Antibody side chains at a mixed charged and nonpolar site on a sulfur carrier protein

The site considered here, on the molybdopterin synthase sulfur carrier subunit from Actinomyces, is largely helical and mixes acidic groups and arginines with alanines and other nonpolar residues. An antibody has to cover the nonpolar surface while compensating any charge it takes out of water.

Target sequence: MPPSPETASTAHAESLPETSSESPPETLSVTLRYFAAAAEAAGHPEERLDLPAGTTLAGLREQLAGRDLEMARVIPICSFLVNSVSTPADSLTPLAHGDAVDVLPPFAGG

Starting Fv: VH: QVQLQESGPGLVKPSETLSLTCTVSGFSVNGHFWHWVRQAPGKGLEWLGVILVNVPPLYNTPFTSRLTISVDTSKNQFSLKLSSVTAADTAVYYCARSDGGAFIHWGQGTLVTVSS VL: EIVLTQSPDFQSVTPKEKVTITCRASQSVSKYLHWYQQKPDQSPKLLIKHASTLQSGIPSRFSGSGSGTDFTLTINSLEAEDAATYYCQQESGSSVTFGQGTKLEIK

The two are predicted to dock like this:
């Protein structure tokens, strides 16, 4: 695979960090959908989350598990789908802007 | 309508095991976070621990050596056992369900007295 | 362990007054702080979830605010039935902790 493209330069010049000696960190946005006990732990069925560019599924999982004690109990037992594709919880592949992440605990009841 | 009801002996002798059961109606115990919280007379609230079916329970640190929380899905119940009790364990014991980390449903509480 | 310190411990209050109760956390809990009302011989009742979300069936005179370490519960026009003990609670650390409670009584 070729390297990722750099930040796009645009004719409208106002939309990208370009003026200070340090740009703000690049961010990406993902949509999390929580199911069953994961929704219960999170307190809602979905949320949008802004993450630093380069965040992996493994990094996201650690951030979610670090949120509070109920998330710490449920996240380690969950399966994850990234854009409907089963993805190992320890994946080091970076997430992309606009990714949908489904968080699925293992059981039938609920 | 969701209801939680604590049951168990109201009097326990020192050094013995305090045993309580929470019966859950209107909700399956599967897929939800179930807690025990207690309140000594005239005192504040103290969290004891939490269980999620198929996940090992988590206990508040002072209780890790004495406390067991378990769930019985066939009876739709979860339970507390606290071993080696002393007078300091005299309290009203509540079972509760959390959502987003907040206790949205509570049992009515049961007083357990530890006395010779 | 995250310690929650409420203020005041006790307040005698006239109906219709605005009441403010504070909760300070020893470490940041982000927005994951909750408020309860407990009347004598009753179970606690959840008022506010996640700092500011008013629960269904709770009167609109109750509101919550704050983030991080400093949180406030406000009763905008106190009514006689609001005499109770109020607790804050957090769950961001490795355990759940409650504040020591704030008792409101009617003058």
């Amino acid at each position: 695979m070729p390297p990722s493209p750099e930040t796009a330069s645009t004719a409208h010049a106002e939309s990208l960090p370009e003026t200070s000696s340090e740009s703000p960190p690049e961010t990406l946005s993902v949509t999390l959908r929580y199911f069953a006990a994961a929704a219960e732990a999170a307190g809602h069925p979905e949320e949008r989350l802004d993450l630093p560019a380069g965040t992996t599924l493994a990094g996201l999982r650690e951030q979610l598990a670090g949120r509070d004690l109920e998330m710490a109990r449920v996240i380690p037992i969950c399966s994850f789908l990234v854009n409907s594709v089963s993805t190992p919880a320890d994946s080091l592949t970076p997430l992309a802007h606009g990714d949908a992440v489904d968080v699925l605990p293992p059981f039938a009841g609920g | 309508q969701v209801q939680l009801q604590e049951s168990g002996p109201g009097l326990v002798k020192p050094s013995e095991t305090l045993s309580l059961t929470c019966t859950v109606s209107g909700f399956s115990v599967n897929g939800h976070f179930w807690h025990w919280v207690r309140q000594a007379p005239g005192k504040g609230l103290e969290w004891l621990g939490v269980i999620l079916v198929n996940v090992p329970p988590l206990y508040n640190t002072p209780f890790t050596s004495r406390l067991t929380i378990s769930v019985d899905t066939s009876k739709n119940q979860f339970s507390l056992k606290l071993s080696s009790v002393t007078a300091a364990d005299t309290a009203v014991y509540y079972c509760a369900r959390s959502d987003g980390g907040a206790f949205i449903h509570w049992g009515q509480g049961t007083l357990v007295t530890v006395s010779s | 362990e995250i310690v929650l310190t409420q203020s005041p411990d006790f307040q005698s209050v006239t109906p219709k007054e605005k009441v403010t109760i504070t909760c300070r956390a020893s470490q940041s809990v982000s927005k994951y702080l909750h408020w309860y009302q407990q009347k004598p011989d009753q179970s606690p009742k959840l008022l506010i979830k996640h700092a500011s979300t008013l629960q269904s069936g709770i009167p609109s005179r109750f509101s919550g605010s704050g983030s991080g370490t400093d949180f406030t519960l406000t009763i905008n026009s106190l009514e006689a039935e609001d005499a109770a003990t109020y607790y804050c609670q957090q769950e961001s650390g490795s355990s759940v902790t409650f504040g020591q409670g704030t008792k409101l009584e009617i003058k």

Antibody residues are marked HC or LC for heavy or light chain, unmarked residues belong to the target, and numbering is sequential along each chain. Every structure and binding outcome here comes from computation, with no experiment behind it. Each mutant is made from and compared with the reference, the best design so far.

HC Leu58→Arg is computed to be unfavorable. This CDR-H2 leucine lies against Leu69 and Arg73. The mutant cannot be placed reliably, but arginine would probably spoil the nonpolar contact and bring positive charge next to Arg73.

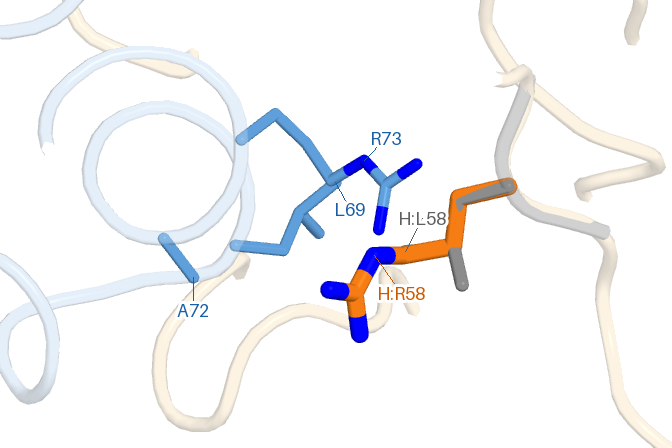
HC Leu58→Arg overlaid on the reference pose near Leu69, Ala72 and Arg73, with the old side chain gray, the new one orange and target residues blue. Only one of the repeated predictions is pictured each time, with dashes for its possible hydrogen bonds; the description keeps to bonds found in a majority of the models.

With LC Gly93→Met, predicted binding is reduced. The CDR-L3 glycine only grazes Leu69, and the methionine's contacts are uncertain. The loop may need glycine's backbone freedom.

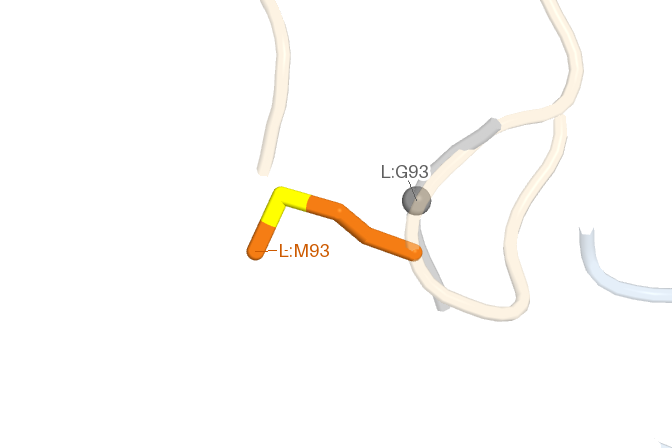
LC Gly93→Met overlaid on the reference pose, with no target residue close enough to draw.

LC His50→Phe underperforms in silico. The histidine, in CDR-L2, makes marginal contact with Ala42, and the mutant has no dependable pose. Phenylalanine removes the ring's polarity, but the contacts do not explain the loss.

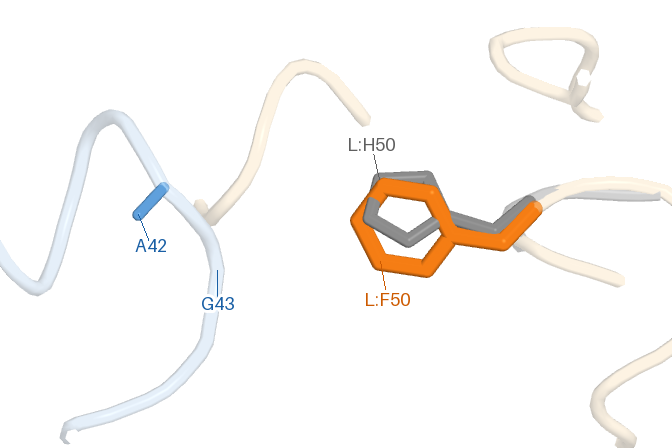
LC His50→Phe overlaid on the reference pose beside Ala42 and Gly43.

The replacement HC Gly100→Ile makes the modelled interface deteriorate. This CDR-H3 glycine forms a backbone-to-backbone hydrogen bond with Glu40. The new geometry is uncertain, though such a close approach probably leaves little room for a branched side chain.

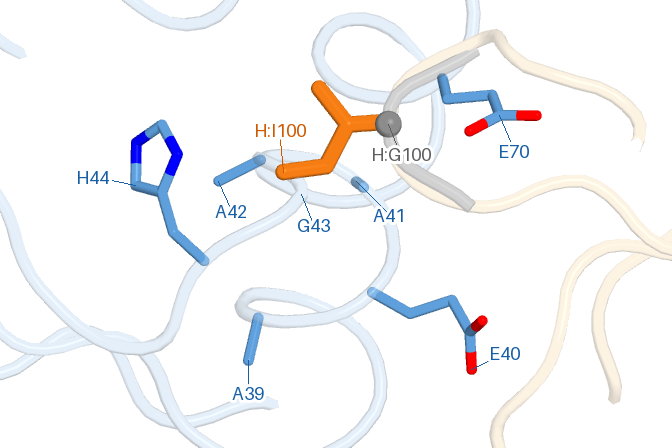
HC Gly100→Ile overlaid on the reference pose, with Ala39 through His44 and Glu70.

LC Ser92→His leaves predicted binding about unchanged. Serine at this CDR-L3 position brushes Arg67 and Asp68, whereas histidine hydrogen-bonds to the Arg67 backbone. The new bond may only repay the cost of displacing water, and the replacement is not kept.

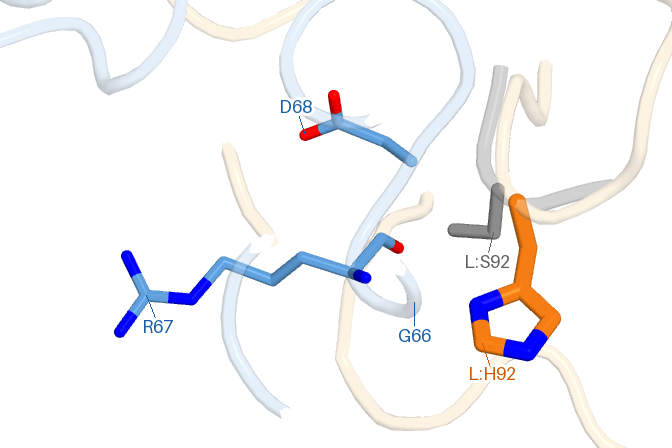
LC Ser92→His beside Gly66, Arg67 and Asp68.

LC Glu91→Phe performs much like the reference in silico. The CDR-L3 glutamate rests against the like-charged Asp68 and shares a backbone hydrogen bond with Leu69. Phenylalanine keeps that bond, removes the charge and contacts Leu69 and Glu70. Putting a nonpolar ring beside an acid may offset the relief from repulsion. The glutamate stays.

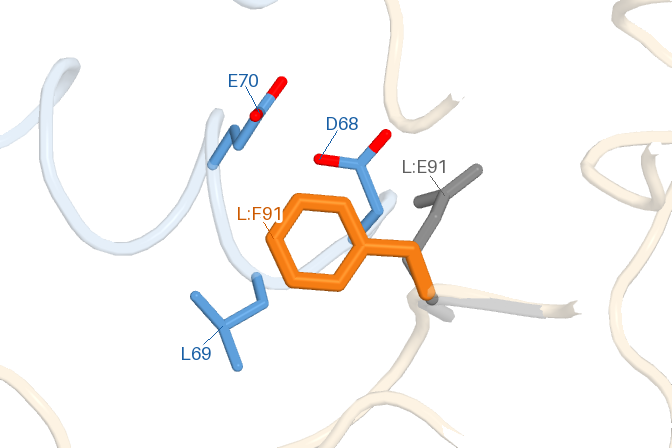
LC Glu91→Phe beside Asp68, Leu69 and Glu70.

For HC Leu58→Glu, predicted binding is reduced. Glutamate could in principle pair with Arg73, but no trustworthy pose emerges. Since both charges do worse here, the leucine's nonpolar contact with Leu69 and Arg73 is probably what counts.

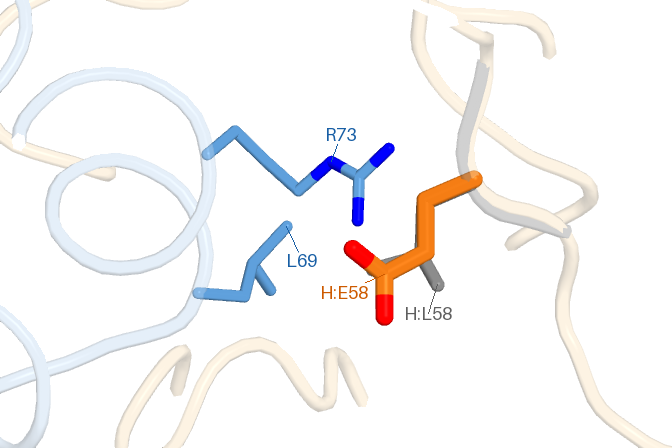
HC Leu58→Glu overlaid on the reference pose near Leu69 and Arg73.

HC Val55→Gly is computed to be unfavorable. The valine, in CDR-H2, leans on Arg73. The mutant's placement is unclear, but glycine has no side chain to supply that contact and may also loosen the loop.

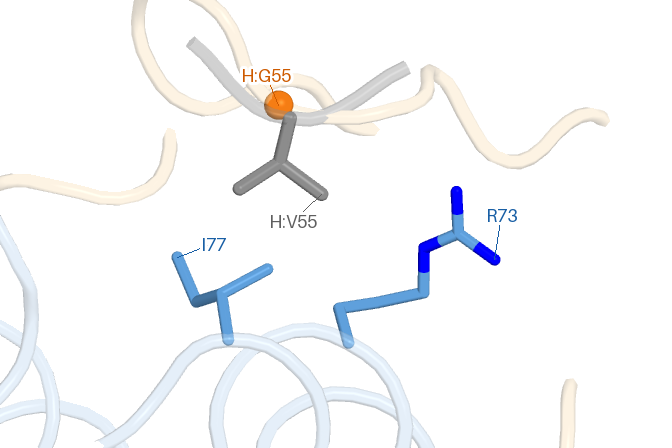
HC Val55→Gly overlaid on the reference pose near Arg73 and Ile77.

After HC Pro56→Glu, predicted binding is essentially unchanged, and proline is retained. Both residues hydrogen-bond to Arg73 through the CDR-H2 backbone, and glutamate adds no salt bridge. A main-chain contact plausibly makes side-chain identity less important.

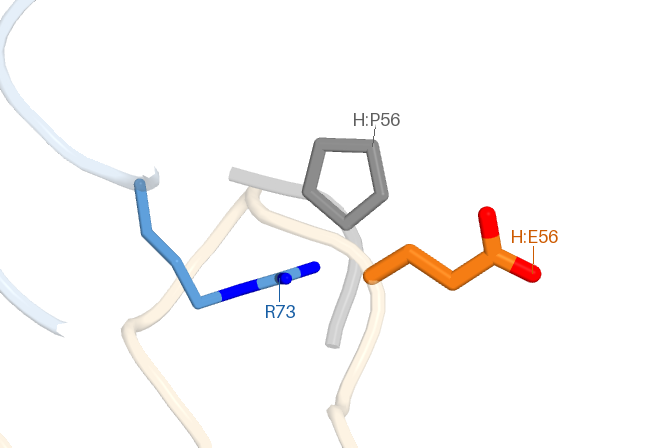
HC Pro56→Glu beside Arg73.

LC Gly93→Tyr underperforms in silico. Glycine's faint contact with Leu69 gives way to an arrangement that cannot be modelled with confidence. Together with the methionine result, this suggests that the loop accommodates large side chains poorly here.

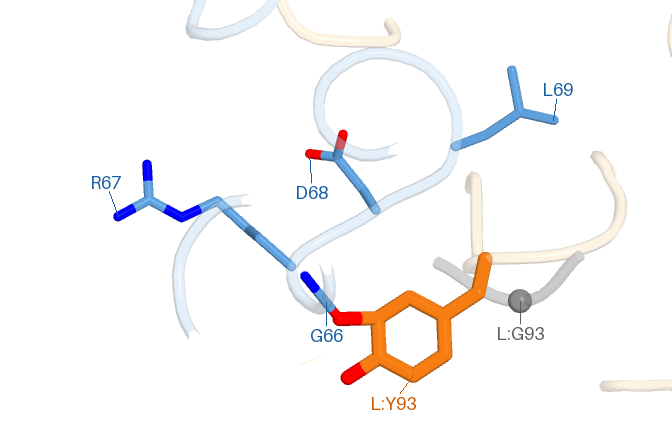
LC Gly93→Tyr with Gly66, Arg67, Asp68 and Leu69.

With LC Glu91→Asp, the modelled interface deteriorates. Whether the backbone bond to Leu69 survives is unknown, as the pose is unreliable. Aspartate keeps the negative charge on a shorter arm, perhaps making Asp68 harder to avoid, a problem the neutral phenylalanine would not have.

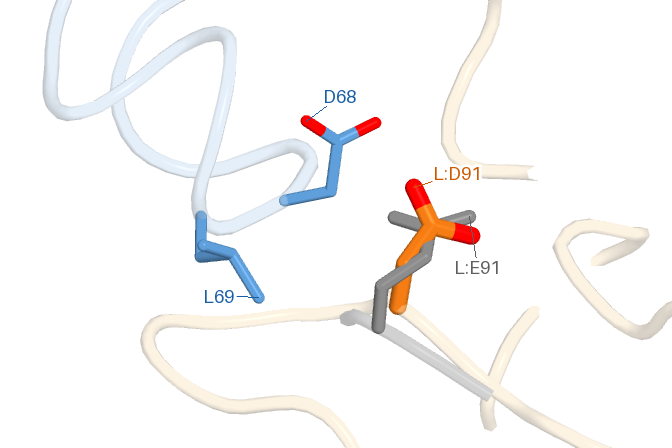
LC Glu91→Asp overlaid on the reference pose near Asp68 and Leu69.

HC Gly31→Asn outperforms the starting design in silico and becomes the reference. The CDR-H1 glycine skims Ala36, Ala37 and Glu40. Asparagine keeps those contacts and also reaches the target's tail, Phe107 through Gly110. All are light touches, so the gain may come from broader coverage.

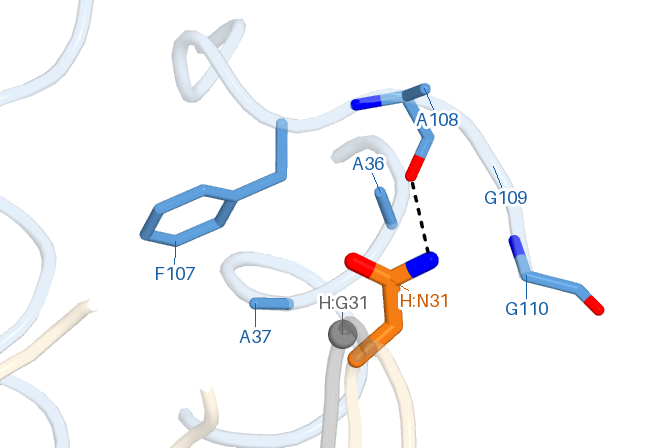
HC Gly31→Asn with Ala36, Ala37 and Phe107 through Gly110.

LC Ser92→Gly is computed to be favorable and is carried forward with HC Asn31. In the current reference, the serine hydrogen-bonds to the Arg67 backbone. Glycine gives that up and only grazes Arg67 and Asp68, while HC Asn31 settles against Ala37. A more flexible loop may let the Fv seat better. As with histidine, a hydrogen bond here seems to be worth little.

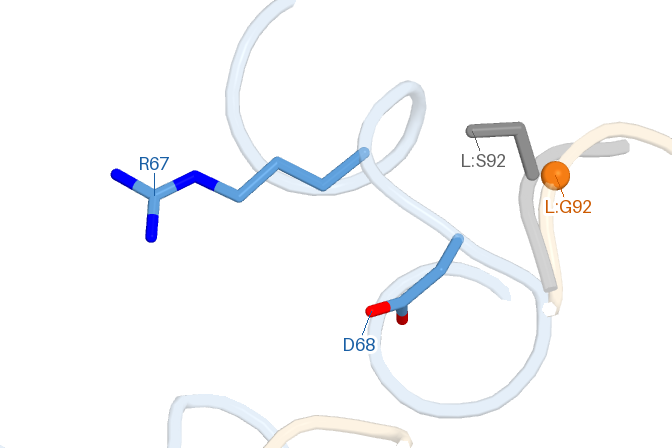
LC Ser92→Gly beside Arg67 and Asp68.

With HC Gly100→Thr, predicted binding is sharply reduced. Glycine provides the backbone bond to Glu40, and threonine yields no credible pose. Polar threonine and nonpolar isoleucine both branch near the backbone, which points to crowding or backbone strain as the shared problem.

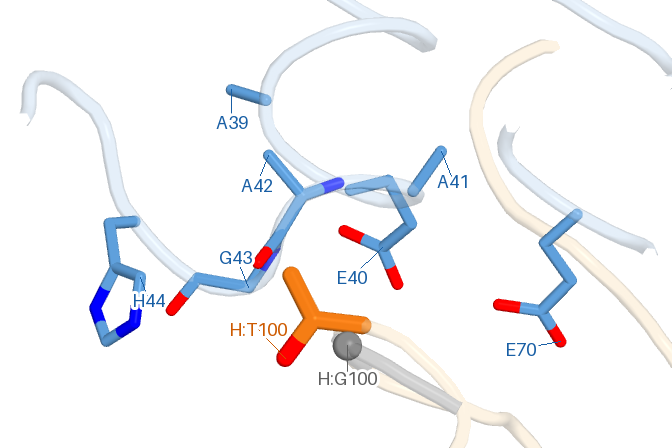
HC Gly100→Thr overlaid on the reference pose, with Ala39 through His44 and Glu70.

HC Val55→Ala underperforms in silico by a wide margin. Valine now makes only glancing contact with Arg73, Ile77 and Phe107, and the mutant's contacts are unresolved, so the size of the loss is hard to explain. The glycine and alanine results both suggest that valine's bulk supports the loop or fills space.

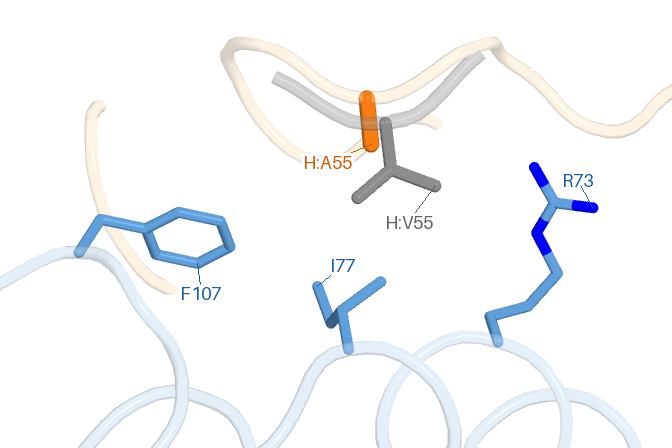
HC Val55→Ala overlaid on the reference pose near Arg73, Ile77 and Phe107.

HC Phe33→Gln is computed to be strongly unfavorable. The CDR-H1 ring lies against Glu40, Ala41 and Glu70, bridging two helical stretches. The mutant has no well-defined pose, but a flexible amide is unlikely to replace that broad, rigid surface.

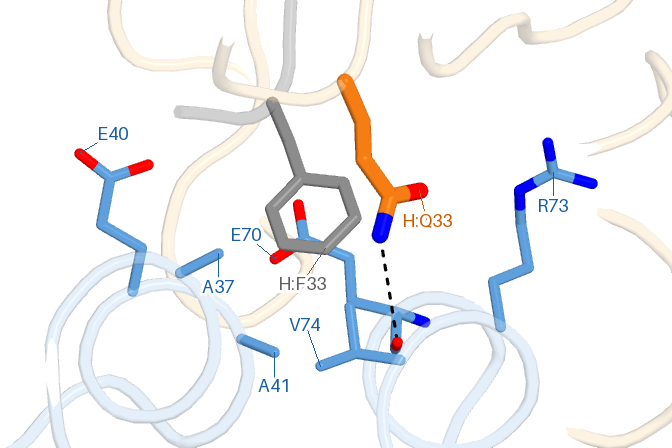
HC Phe33→Gln overlaid on the reference pose among Ala37, Glu40, Ala41, Glu70, Arg73 and Val74.

With HC Asp99→Arg, the modelled interface improves, and the replacement is kept. The CDR-H3 aspartate puts negative charge close to Glu40, while arginine lies along Glu40 and Gly43 without a modelled salt bridge. Relief of repulsion and added packing are the likely benefits. Elsewhere, LC Lys49 loses a hydrogen bond to the Gly43 backbone, and LC Glu91 loses both its packing and its like-charge contact with Glu70.

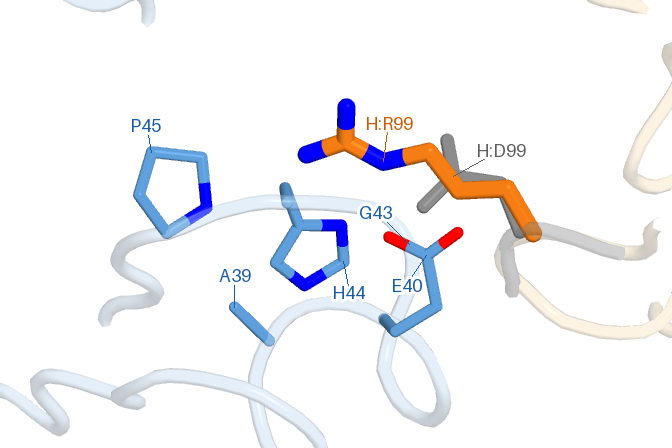
HC Asp99→Arg with Ala39, Glu40, Gly43, His44 and Pro45.

The best design of the series is HC Gly31→Asn/HC Asp99→Arg/LC Ser92→Gly. Its predicted binding is greatly improved over the start, and its interface is modelled with confidence.

Final Fv: VH: QVQLQESGPGLVKPSETLSLTCTVSGFSVNNHFWHWVRQAPGKGLEWLGVILVNVPPLYNTPFTSRLTISVDTSKNQFSLKLSSVTAADTAVYYCARSRGGAFIHWGQGTLVTVSS VL: EIVLTQSPDFQSVTPKEKVTITCRASQSVSKYLHWYQQKPDQSPKLLIKHASTLQSGIPSRFSGSGSGTDFTLTINSLEAEDAATYYCQQEGGSSVTFGQGTKLEIK

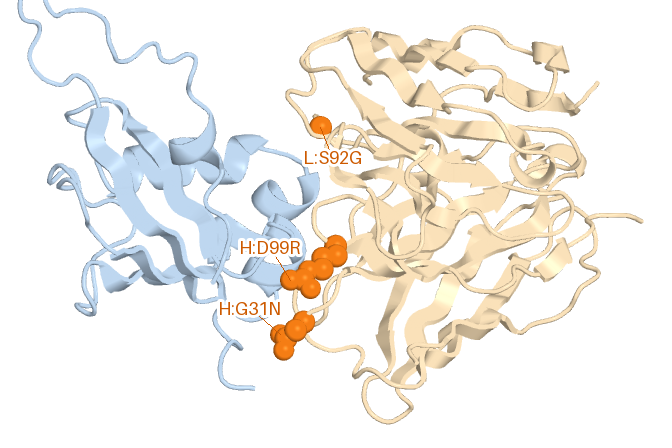
The final complex, with the target pale blue, the antibody pale orange and side chains that differ from the start as orange spheres.

The predictions favor a binder that surrounds the target's two central glutamates with polar partners. Glu40 takes a salt bridge from HC Arg97 and hydrogen bonds from HC His32 and the HC Gly100 backbone. Glu70 hydrogen-bonds with HC His35, HC Ser98 and the HC Gly101 backbone. The aromatic HC Phe33 spans both acids, and arginine is preferred to aspartate at HC position 99.

Around that core, the models favor nonpolar cover: HC Trp47 and HC Leu58 on Leu69, HC Leu52 on Ala37, and LC Tyr32 along Arg67, though of these only HC Leu58 is varied. They also favor asparagine at HC position 31, which ends up against Ala36, and glycine at LC position 92. HC position 56 and LC position 91 hydrogen-bond through their backbones and tolerate some change. The predictions argue against charge at HC position 58, shrinking HC Val55, losing the HC Phe33 ring, phenylalanine at LC position 50, aspartate at LC position 91, and added bulk at HC Gly100 or LC Gly93.